The starting design is a nanobody that lies across a helical stretch of an acyl-CoA thioesterase from a Gemmatimonadaceae bacterium.

Target: MRYAETDQMGVVYHANYLVWCEIGRTDFIRELGTPYAELEKENIALAVVDAKLRFHGAARYDDLIRVTTSLKEVRSRMITFDYLIEHAETGSRFVSASTTLASINRDSKPVSLPADLRRKLENALT

Starting nanobody: QVQLVESGGGLAQAGGSLRLSCAASGRTFGENPMAWFRQPPGKEREFVAAGSAKGRFTYYADSVKGRFTISRDNAKNTVYLQMNSLKPEDTAVYYCAALGPDRDSRGFRWAYWGQGTQVTVSS

The two are predicted to dock like this:
């Protein structure tokens, strides 16, 4: 593959990596036993307030993707996740990412995480 | 199994608008992130926009942000792409895609694709 050809590749944009991150954190939270539907019943949403991506290699739109999600930090109103996005078959690294999500109500005002969820997250910190 | 059928493509003038629809059949539509990709003439397929399974999050390629809006109606099993302020470089075949379920935990991919709908934008 020549350098000029990489400029024309169907390189996955930043936004597609964020879709993969969202899948990772959604699965993480679901495995704690707190599906998003329970947050919605309390009129609580999680909104992404910060995202950082470090690119190691280019993913293509048709790659088989593995996302490894780890919990980095839990505060009263915020959760930070780290992600490693790799080719699932070769192990090639594409992106290291981090997102911070804020707990907000229907008026978009910060609110505390539900106590049960926060406890489960704190127990899952490494 | 999921089937995806796009509609709404056609010819538009620069600065104009088009709305694409993607009708999904299958029982898992509401559980899958959905996306629009496009393939410009002579180029590889590229990401345009995506929405999470419940529509809580939307994502856009930088080239379309502010001009295109993805939305979904889970009651109708349909995802939409509203395309405003069209430019000649938006000319492409547009594809609807759904992220496949993680059946074996090895990973996931855009596993389901429609046949595409042509969008042509003239000056």
């Amino acid at each position: 593959m020549r350098y000029a050809e990489t400029d024309q590749m169907g390189v996955v944009y930043h936004a597609n990596y964020l879709v993969w991150c969202e899948i990772g954190r959604t699965d993480f939270i679901r495995e704690l036993g707190t599906p998003y539907a329970e947050l919605e019943k309390e009129n609580i949403a999680l909104a992404v307030v910060d995202a950082k991506l470090r690119f190691h290699g280019a993913a293509r739109y048709d790659d088989l993707i593995r996302v490894t999600t780890s919990l980095k930090e839990v505060r009263s109103r915020m959760i930070t996740f780290d992600y490693l996005i790799e080719h699932a078959e070769t192990g090639s690294r594409f992106v290291s990412a981090s997102t911070t999500l804020a707990s907000i109500n229907r008026d978009s005002k910060p609110v505390s995480l539900p106590a049960d969820l926060r406890r489960k997250l704190e127990n899952a910190l490494t | 199994q999921v089937q995806l059928v796009e509609s709404g493509g056609g010819l538009a003038q620069a600065g104009g608008s088009l709305r694409l629809s993607c009708a999904a059949s299958g029982r898992t539509f509401g559980e899958n992130p959905m996306a629009w990709f496009r393939q410009p003439p002579g180029k590889e397929r590229e990401f345009v926009a995506a929405g999470s399974a419940k529509g809580r999050f939307t994502y856009y390629a930088d080239s379309v942000k502010g001009r295109f809006t993805i939305s979904r109606d889970n009651a109708k099993n349909t995802v939409y792409l509203q395309m405003n302020s069209l430019k000649p470089e938006d000319t492409a075949v547009y594809y609807c895609a759904a992220l496949g379920p993680d059946r074996d935990s090895r990973g996931f991919r855009w596993a389901y694709w429609g046949q595409g709908t042509q969008v042509t934008v003239s000056s």

Numbering is sequential along each chain, not by an antibody scheme. From the binder's CDR3 loop, Phe108 nestles among the target's Trp20, Ile23, Ile65 and Val67. In CDR2, Tyr59 rests on the target's Leu18 and Val19, while framework residues cover the target's Tyr61. All structures and binding effects here are computed, not measured. Each variant is compared with the parent, the best design up to that point.

## Positions 54, 56 and 101

Is the predicted effect of K54P/R56G/P101V on affinity positive, negative or null? Positive. Gly56 gives up arginine's salt bridge to the target's Glu40, and positions 54 and 101 make no steady contact before or after. However, the binder's Ser52 and Tyr59 gain hydrogen bonds to the target's Glu22, suggesting that CDR2 settles differently. No single replacement can be credited, and all three carry forward.

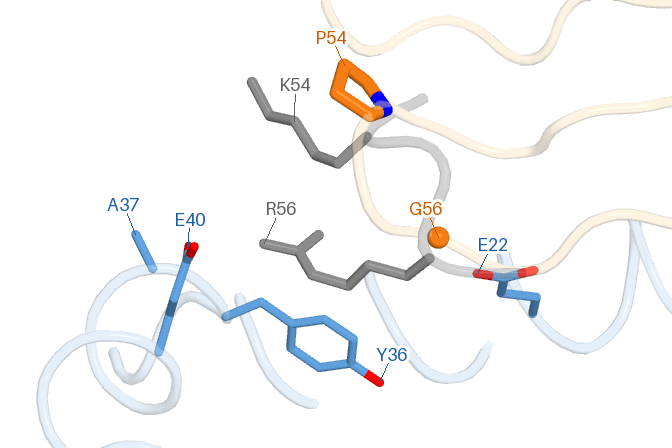
R56G and K54P near the target's Glu22, Tyr36 and Glu40, with old side chains gray, new ones orange and target residues blue. Dashes in these pictures mark polar contacts in a single prediction; the discussion ignores those that don't recur across predictions.

## Positions 59, 99 and 108

Does Y59N/L99I/F108L improve or worsen modelled binding? It worsens it. Asn59 loses tyrosine's hydrogen bonds to the target's Leu18 backbone and Glu22. Leu108 keeps a backbone hydrogen bond but, of phenylalanine's four hydrophobic partners, packs only against Ile23. Either loss could outweigh Ile99's closer contact with that same target residue.

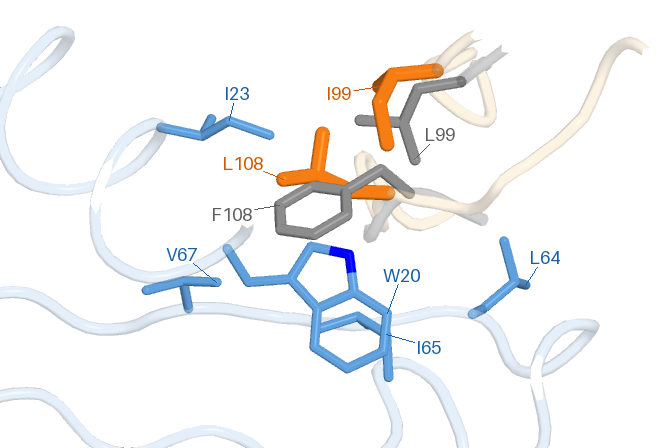
F108L and L99I beside the target's Trp20, Ile23, Ile65 and Val67.

## Position 109

How would binding shift if the binder took on R109G? It is predicted to weaken sharply. Arg109 lies against the target's Leu64, and with glycine no reliable pose emerges. Losing the side chain and loosening the backbone beside Phe108 may both matter.

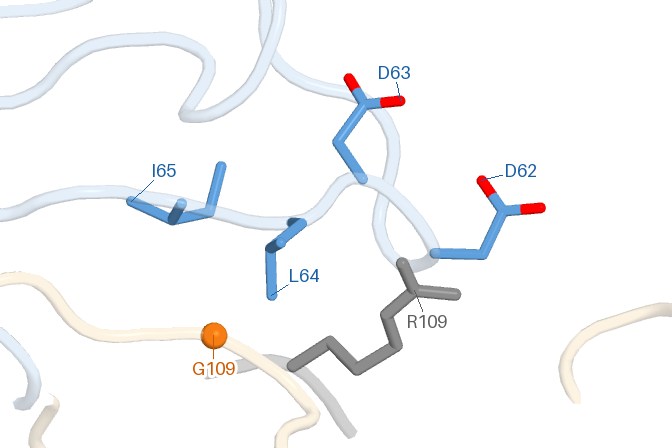
R109G near the target's Asp62, Asp63 and Leu64.

## Position 104

Is D104S a predicted upgrade over the parent? No, it's a sideways move. Neither side chain holds a steady contact with the target, so this charge seems dispensable. The parent stays.

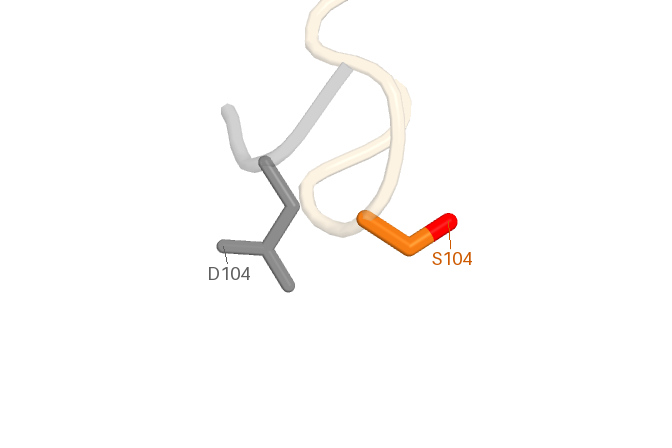
D104S, with no target residue close enough to draw.

## Positions 52, 59 and 109

What is the computed effect of S52Y/Y59V/R109L on affinity? Strongly negative, with no trustworthy pose. The replacements remove both side chains that hydrogen-bond to the target's Glu22, add bulk at 52 and strip the charge from 109. Their shares of the damage cannot be separated.

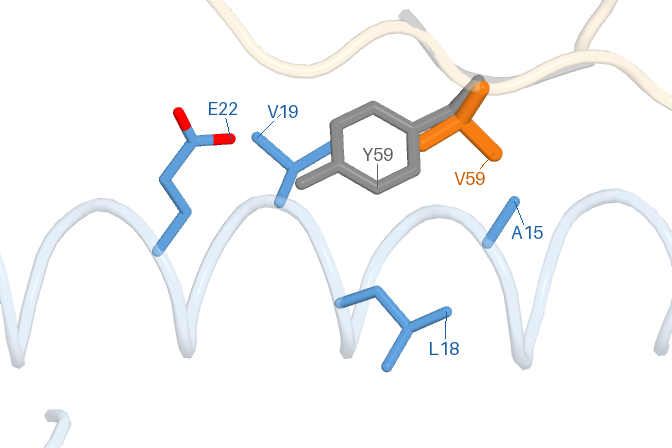
Y59V, laid onto the parent's pose, beside the target's Leu18, Val19 and Glu22.

## Position 59

Does Y59S help or hurt predicted binding? It hurts. Serine hydrogen-bonds to the backbone of the target's Ala15, and the pose shifts. It appears too short to do tyrosine's job of covering Leu18 and Val19 while reaching Glu22.

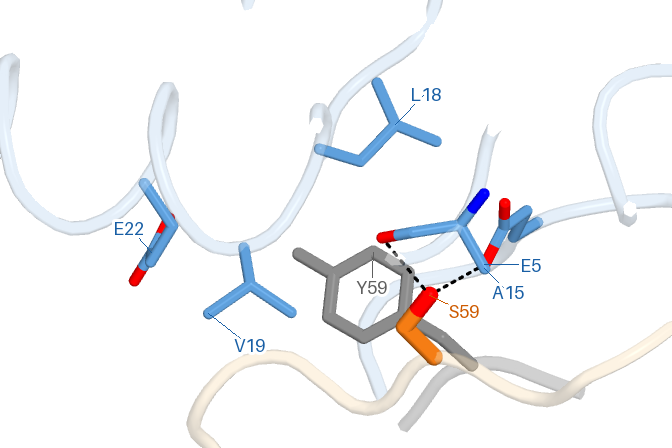
Y59S near the target's Ala15, Leu18, Val19 and Glu22.

## Positions 57 and 99

How would the model expect binding to shift with F57L/L99F? It would likely weaken. Leu57 gains a backbone hydrogen bond to the target's Glu22 but lets go of Val48. Phe99 presses onto the target's Trp20 and Ile23, while the binder's Phe108 loses its packing against Trp20 and Ile65. The two rings may be competing for space.

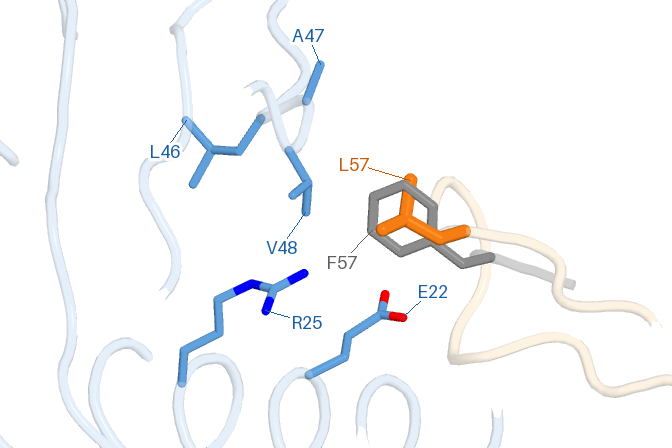
F57L beside the target's Glu22, Arg25 and Val48.

## Position 50

Is A50L an upgrade for modelled binding? No, it's a steep downgrade. Ala50 only grazes the target's Val19, which might look like room to grow, yet leucine leaves no dependable pose. The space is probably too tight.

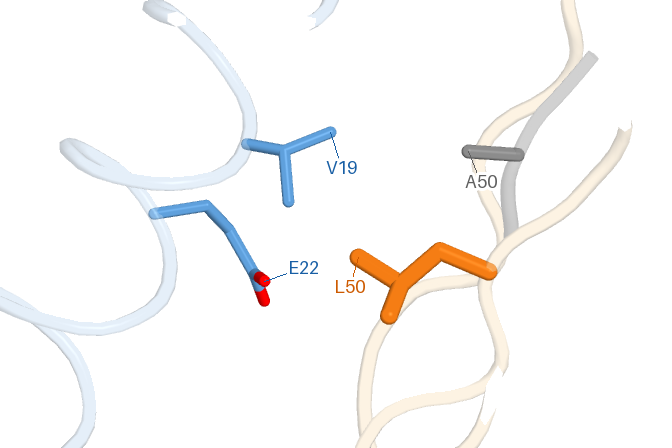
A50L near the target's Val19 and Glu22.

## Positions 101 and 107

Is the expected effect of V101P/G107I positive, negative or null? Roughly null. Position 101 stays clear of the target, while Ile107 adds packing against its Leu64, Arg66 and Ala88. The binder's Phe108 meanwhile stops packing on the target's Ile65, which may cancel the gains. Neither replacement is kept.

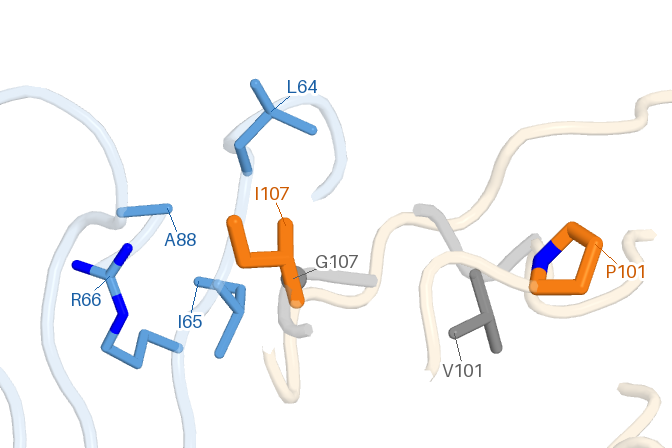
G107I and V101P, shown with the target's Leu64, Ile65, Arg66 and Ala88.

## Position 59 again

Does Y59L improve or worsen computed binding? It worsens it greatly. Leucine still covers the target's Leu18 and Val19 but cannot hydrogen-bond to the Leu18 backbone or Glu22. Hydrophobic contact alone seems insufficient, which points to tyrosine's hydroxyl.

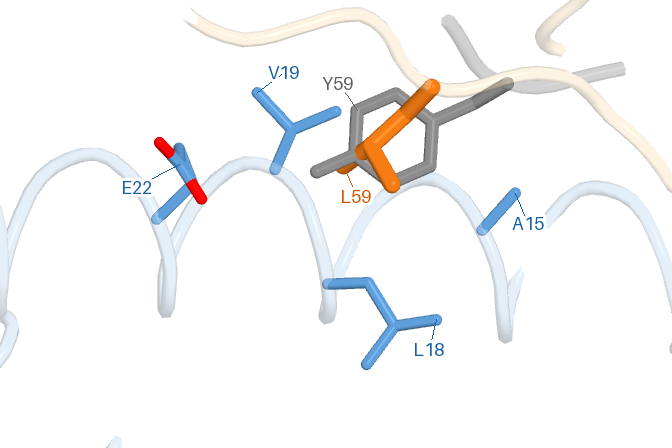
Y59L beside the target's Leu18, Val19 and Glu22.

## Positions 57, 59 and 105

Where would F57S/Y59L/S105I take predicted affinity? Far lower. Ser57 hydrogen-bonds to the target's Glu22 but leaves Val48, and Ile105 picks up Leu64 and Ala88. The binder's Phe108 also loses some packing. Y59L is very costly alone, and its companions do not rescue it.

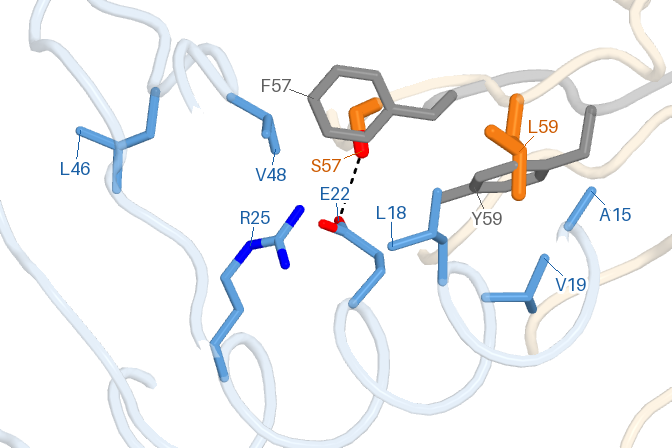
Y59L and F57S near the target's Leu18, Val19, Glu22 and Val48.

## Positions 59 and 108

Is Y59K/F108L expected to be an upgrade? No, it's a major downgrade. Lys59 loses tyrosine's hydrogen bonds and brings a positive charge close to the target's Arg25, where repulsion is plausible. Leu108 again covers less than phenylalanine, this time packing only against the target's Ile65.

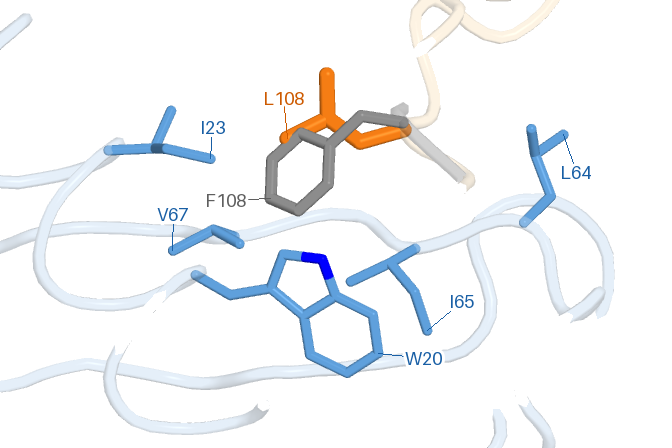
F108L among the target's Trp20, Ile23, Ile65 and Val67.

## Positions 52 and 57

Which way does S52A/F57E move modelled affinity? Upward. Ala52 stays against the target's Glu22, though without serine's hydrogen bond. Glu57 preserves phenylalanine's packing on Glu22 and Val48, and adds hydrogen bonds from its own backbone to Glu22 and from its side chain to the Val48 backbone. That mix of reach and polarity may explain the gain, although neither replacement is tried alone. Both join the parent.

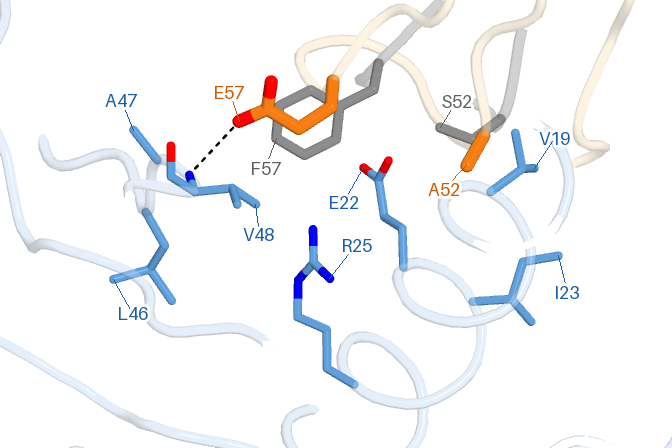
F57E and S52A near the target's Glu22, Arg25 and Val48.

## Positions 99, 105 and 112

Does L99Y/S105Y/Y112R improve or worsen predicted binding? It worsens it severely, leaving no credible pose. In the parent, Leu99 and Ser105 merely brush the target, and Tyr112 makes no steady contact. Two new rings may crowd CDR3, but the contacts do not identify a cause.

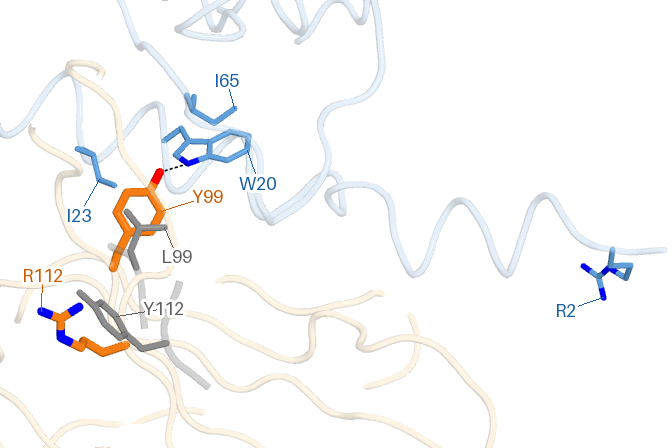
L99Y and Y112R, shown with the target's Arg2, Trp20, Ile23 and Ile65.

## Position 108

How would computed binding respond to F108W? It would probably weaken. Tryptophan keeps the backbone hydrogen bond to the target's Ile65 but packs only against Ile23. Since the smaller leucine also loses contacts, this hydrophobic patch seems sized for phenylalanine.

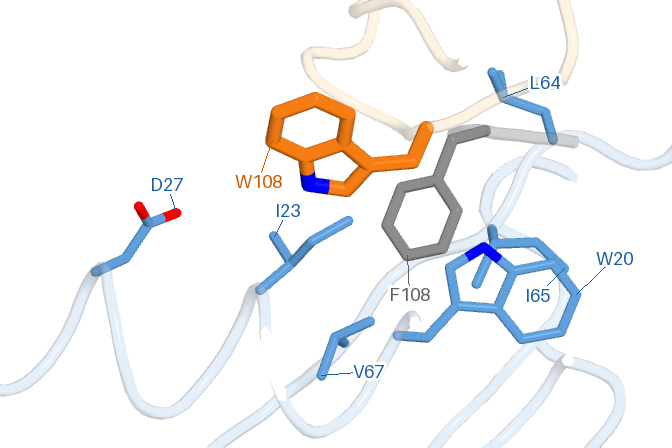
F108W beside the target's Trp20, Ile23, Ile65 and Val67.

## Positions 102 and 112

Is D102N/Y112Q an upgrade in the model? No, it's a downgrade. Asn102 loses aspartate's contact with the target's Leu64, and position 112 has no steady contact either way. So small a change explains little, and an effect on the loop's shape is possible.

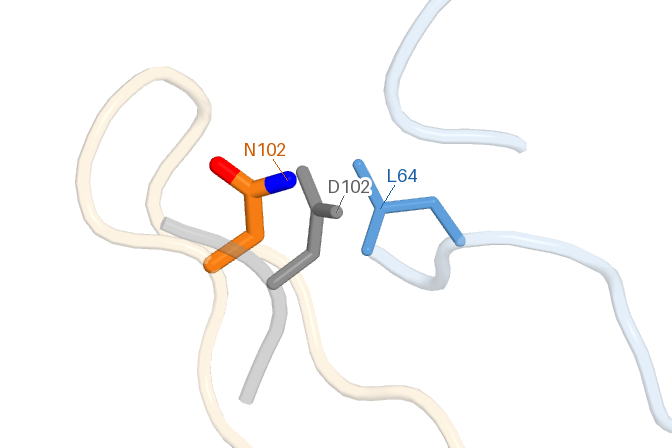
D102N near the target's Leu64.

## Position 109 again

Is the predicted effect of R109K positive, negative or null? Positive. In the current parent, Arg109 lies against the target's Asp62 and Leu64 and hydrogen-bonds to that aspartate's backbone. Lysine keeps the packing but drops the bond, so the contacts don't explain the gain. A long, positive side chain plausibly suits this acidic loop, and Lys109 is kept.

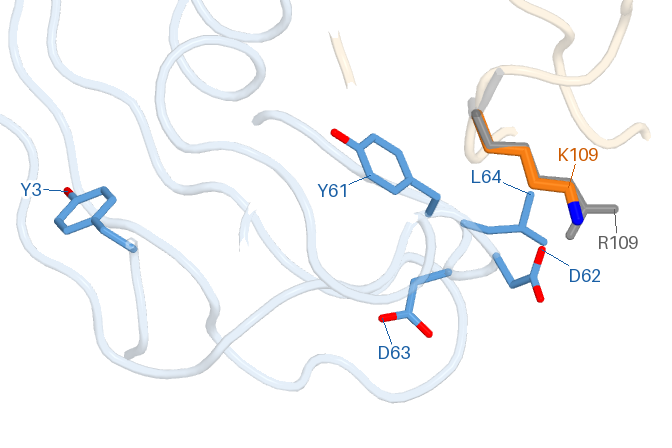
R109K beside the target's Asp62, Asp63 and Leu64.

## Position 50 again

Does A50S help or hurt modelled binding? It hurts badly. Serine skims the target's Val19 just as alanine does, but the binder's Tyr59 loses its hydrogen bond to Glu22, and its Trp110 loses contact with the target's Tyr61. Taken with leucine's result, this suggests a site intolerant of both bulk and polarity.

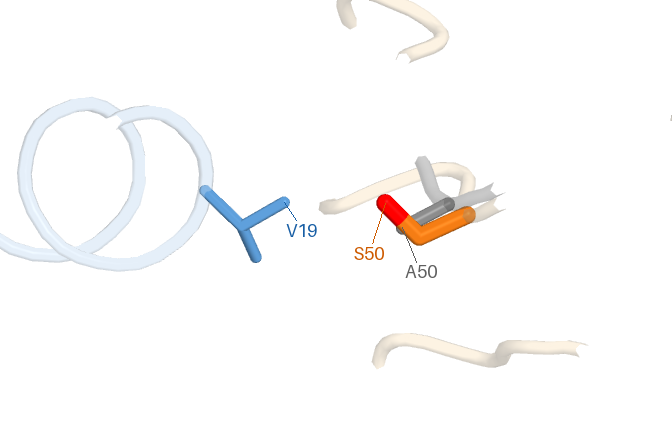
A50S next to the target's Val19.

## The resulting design

The best design carries S52A/K54P/R56G/F57E/P101V/R109K. It has a confidently modelled interface and is predicted to bind far better than the starting nanobody.

Final nanobody: QVQLVESGGGLAQAGGSLRLSCAASGRTFGENPMAWFRQPPGKEREFVAAGAAPGGETYYADSVKGRFTISRDNAKNTVYLQMNSLKPEDTAVYYCAALGVDRDSRGFKWAYWGQGTQVTVSS

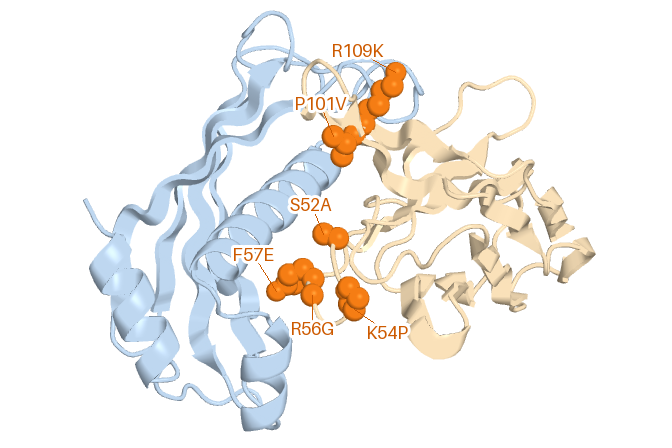
The final complex, with the target pale blue, the binder pale orange and side chains that differ from the start as orange spheres.

The predictions favor two aromatic anchors on the binder. Tyr59 covers the target's Leu18 and Val19 while hydrogen-bonding to the Leu18 backbone and Glu22, and every variant that replaces it fares worse. Phe108 fits the patch formed by the target's Trp20, Ile23, Ile65 and Val67 and pairs with the Ile65 backbone. Trp110 and the framework, unchanged throughout, supply further contacts around the target's Met9, Tyr13, Asn16 and Tyr61.

Around those anchors, the models prefer a small, nonpolar alanine at binder position 50 and a long, positive side chain at 109, with lysine ahead of arginine. They also favor Ala52 and Glu57 as a pair against the target's Glu22, with the glutamate reaching Val48. They argue against resizing Phe108, glycine at 109 and, less certainly, aromatic bulk at 99. Extra contacts at the rim bring no predicted benefit in the variants where an anchor loses its grip.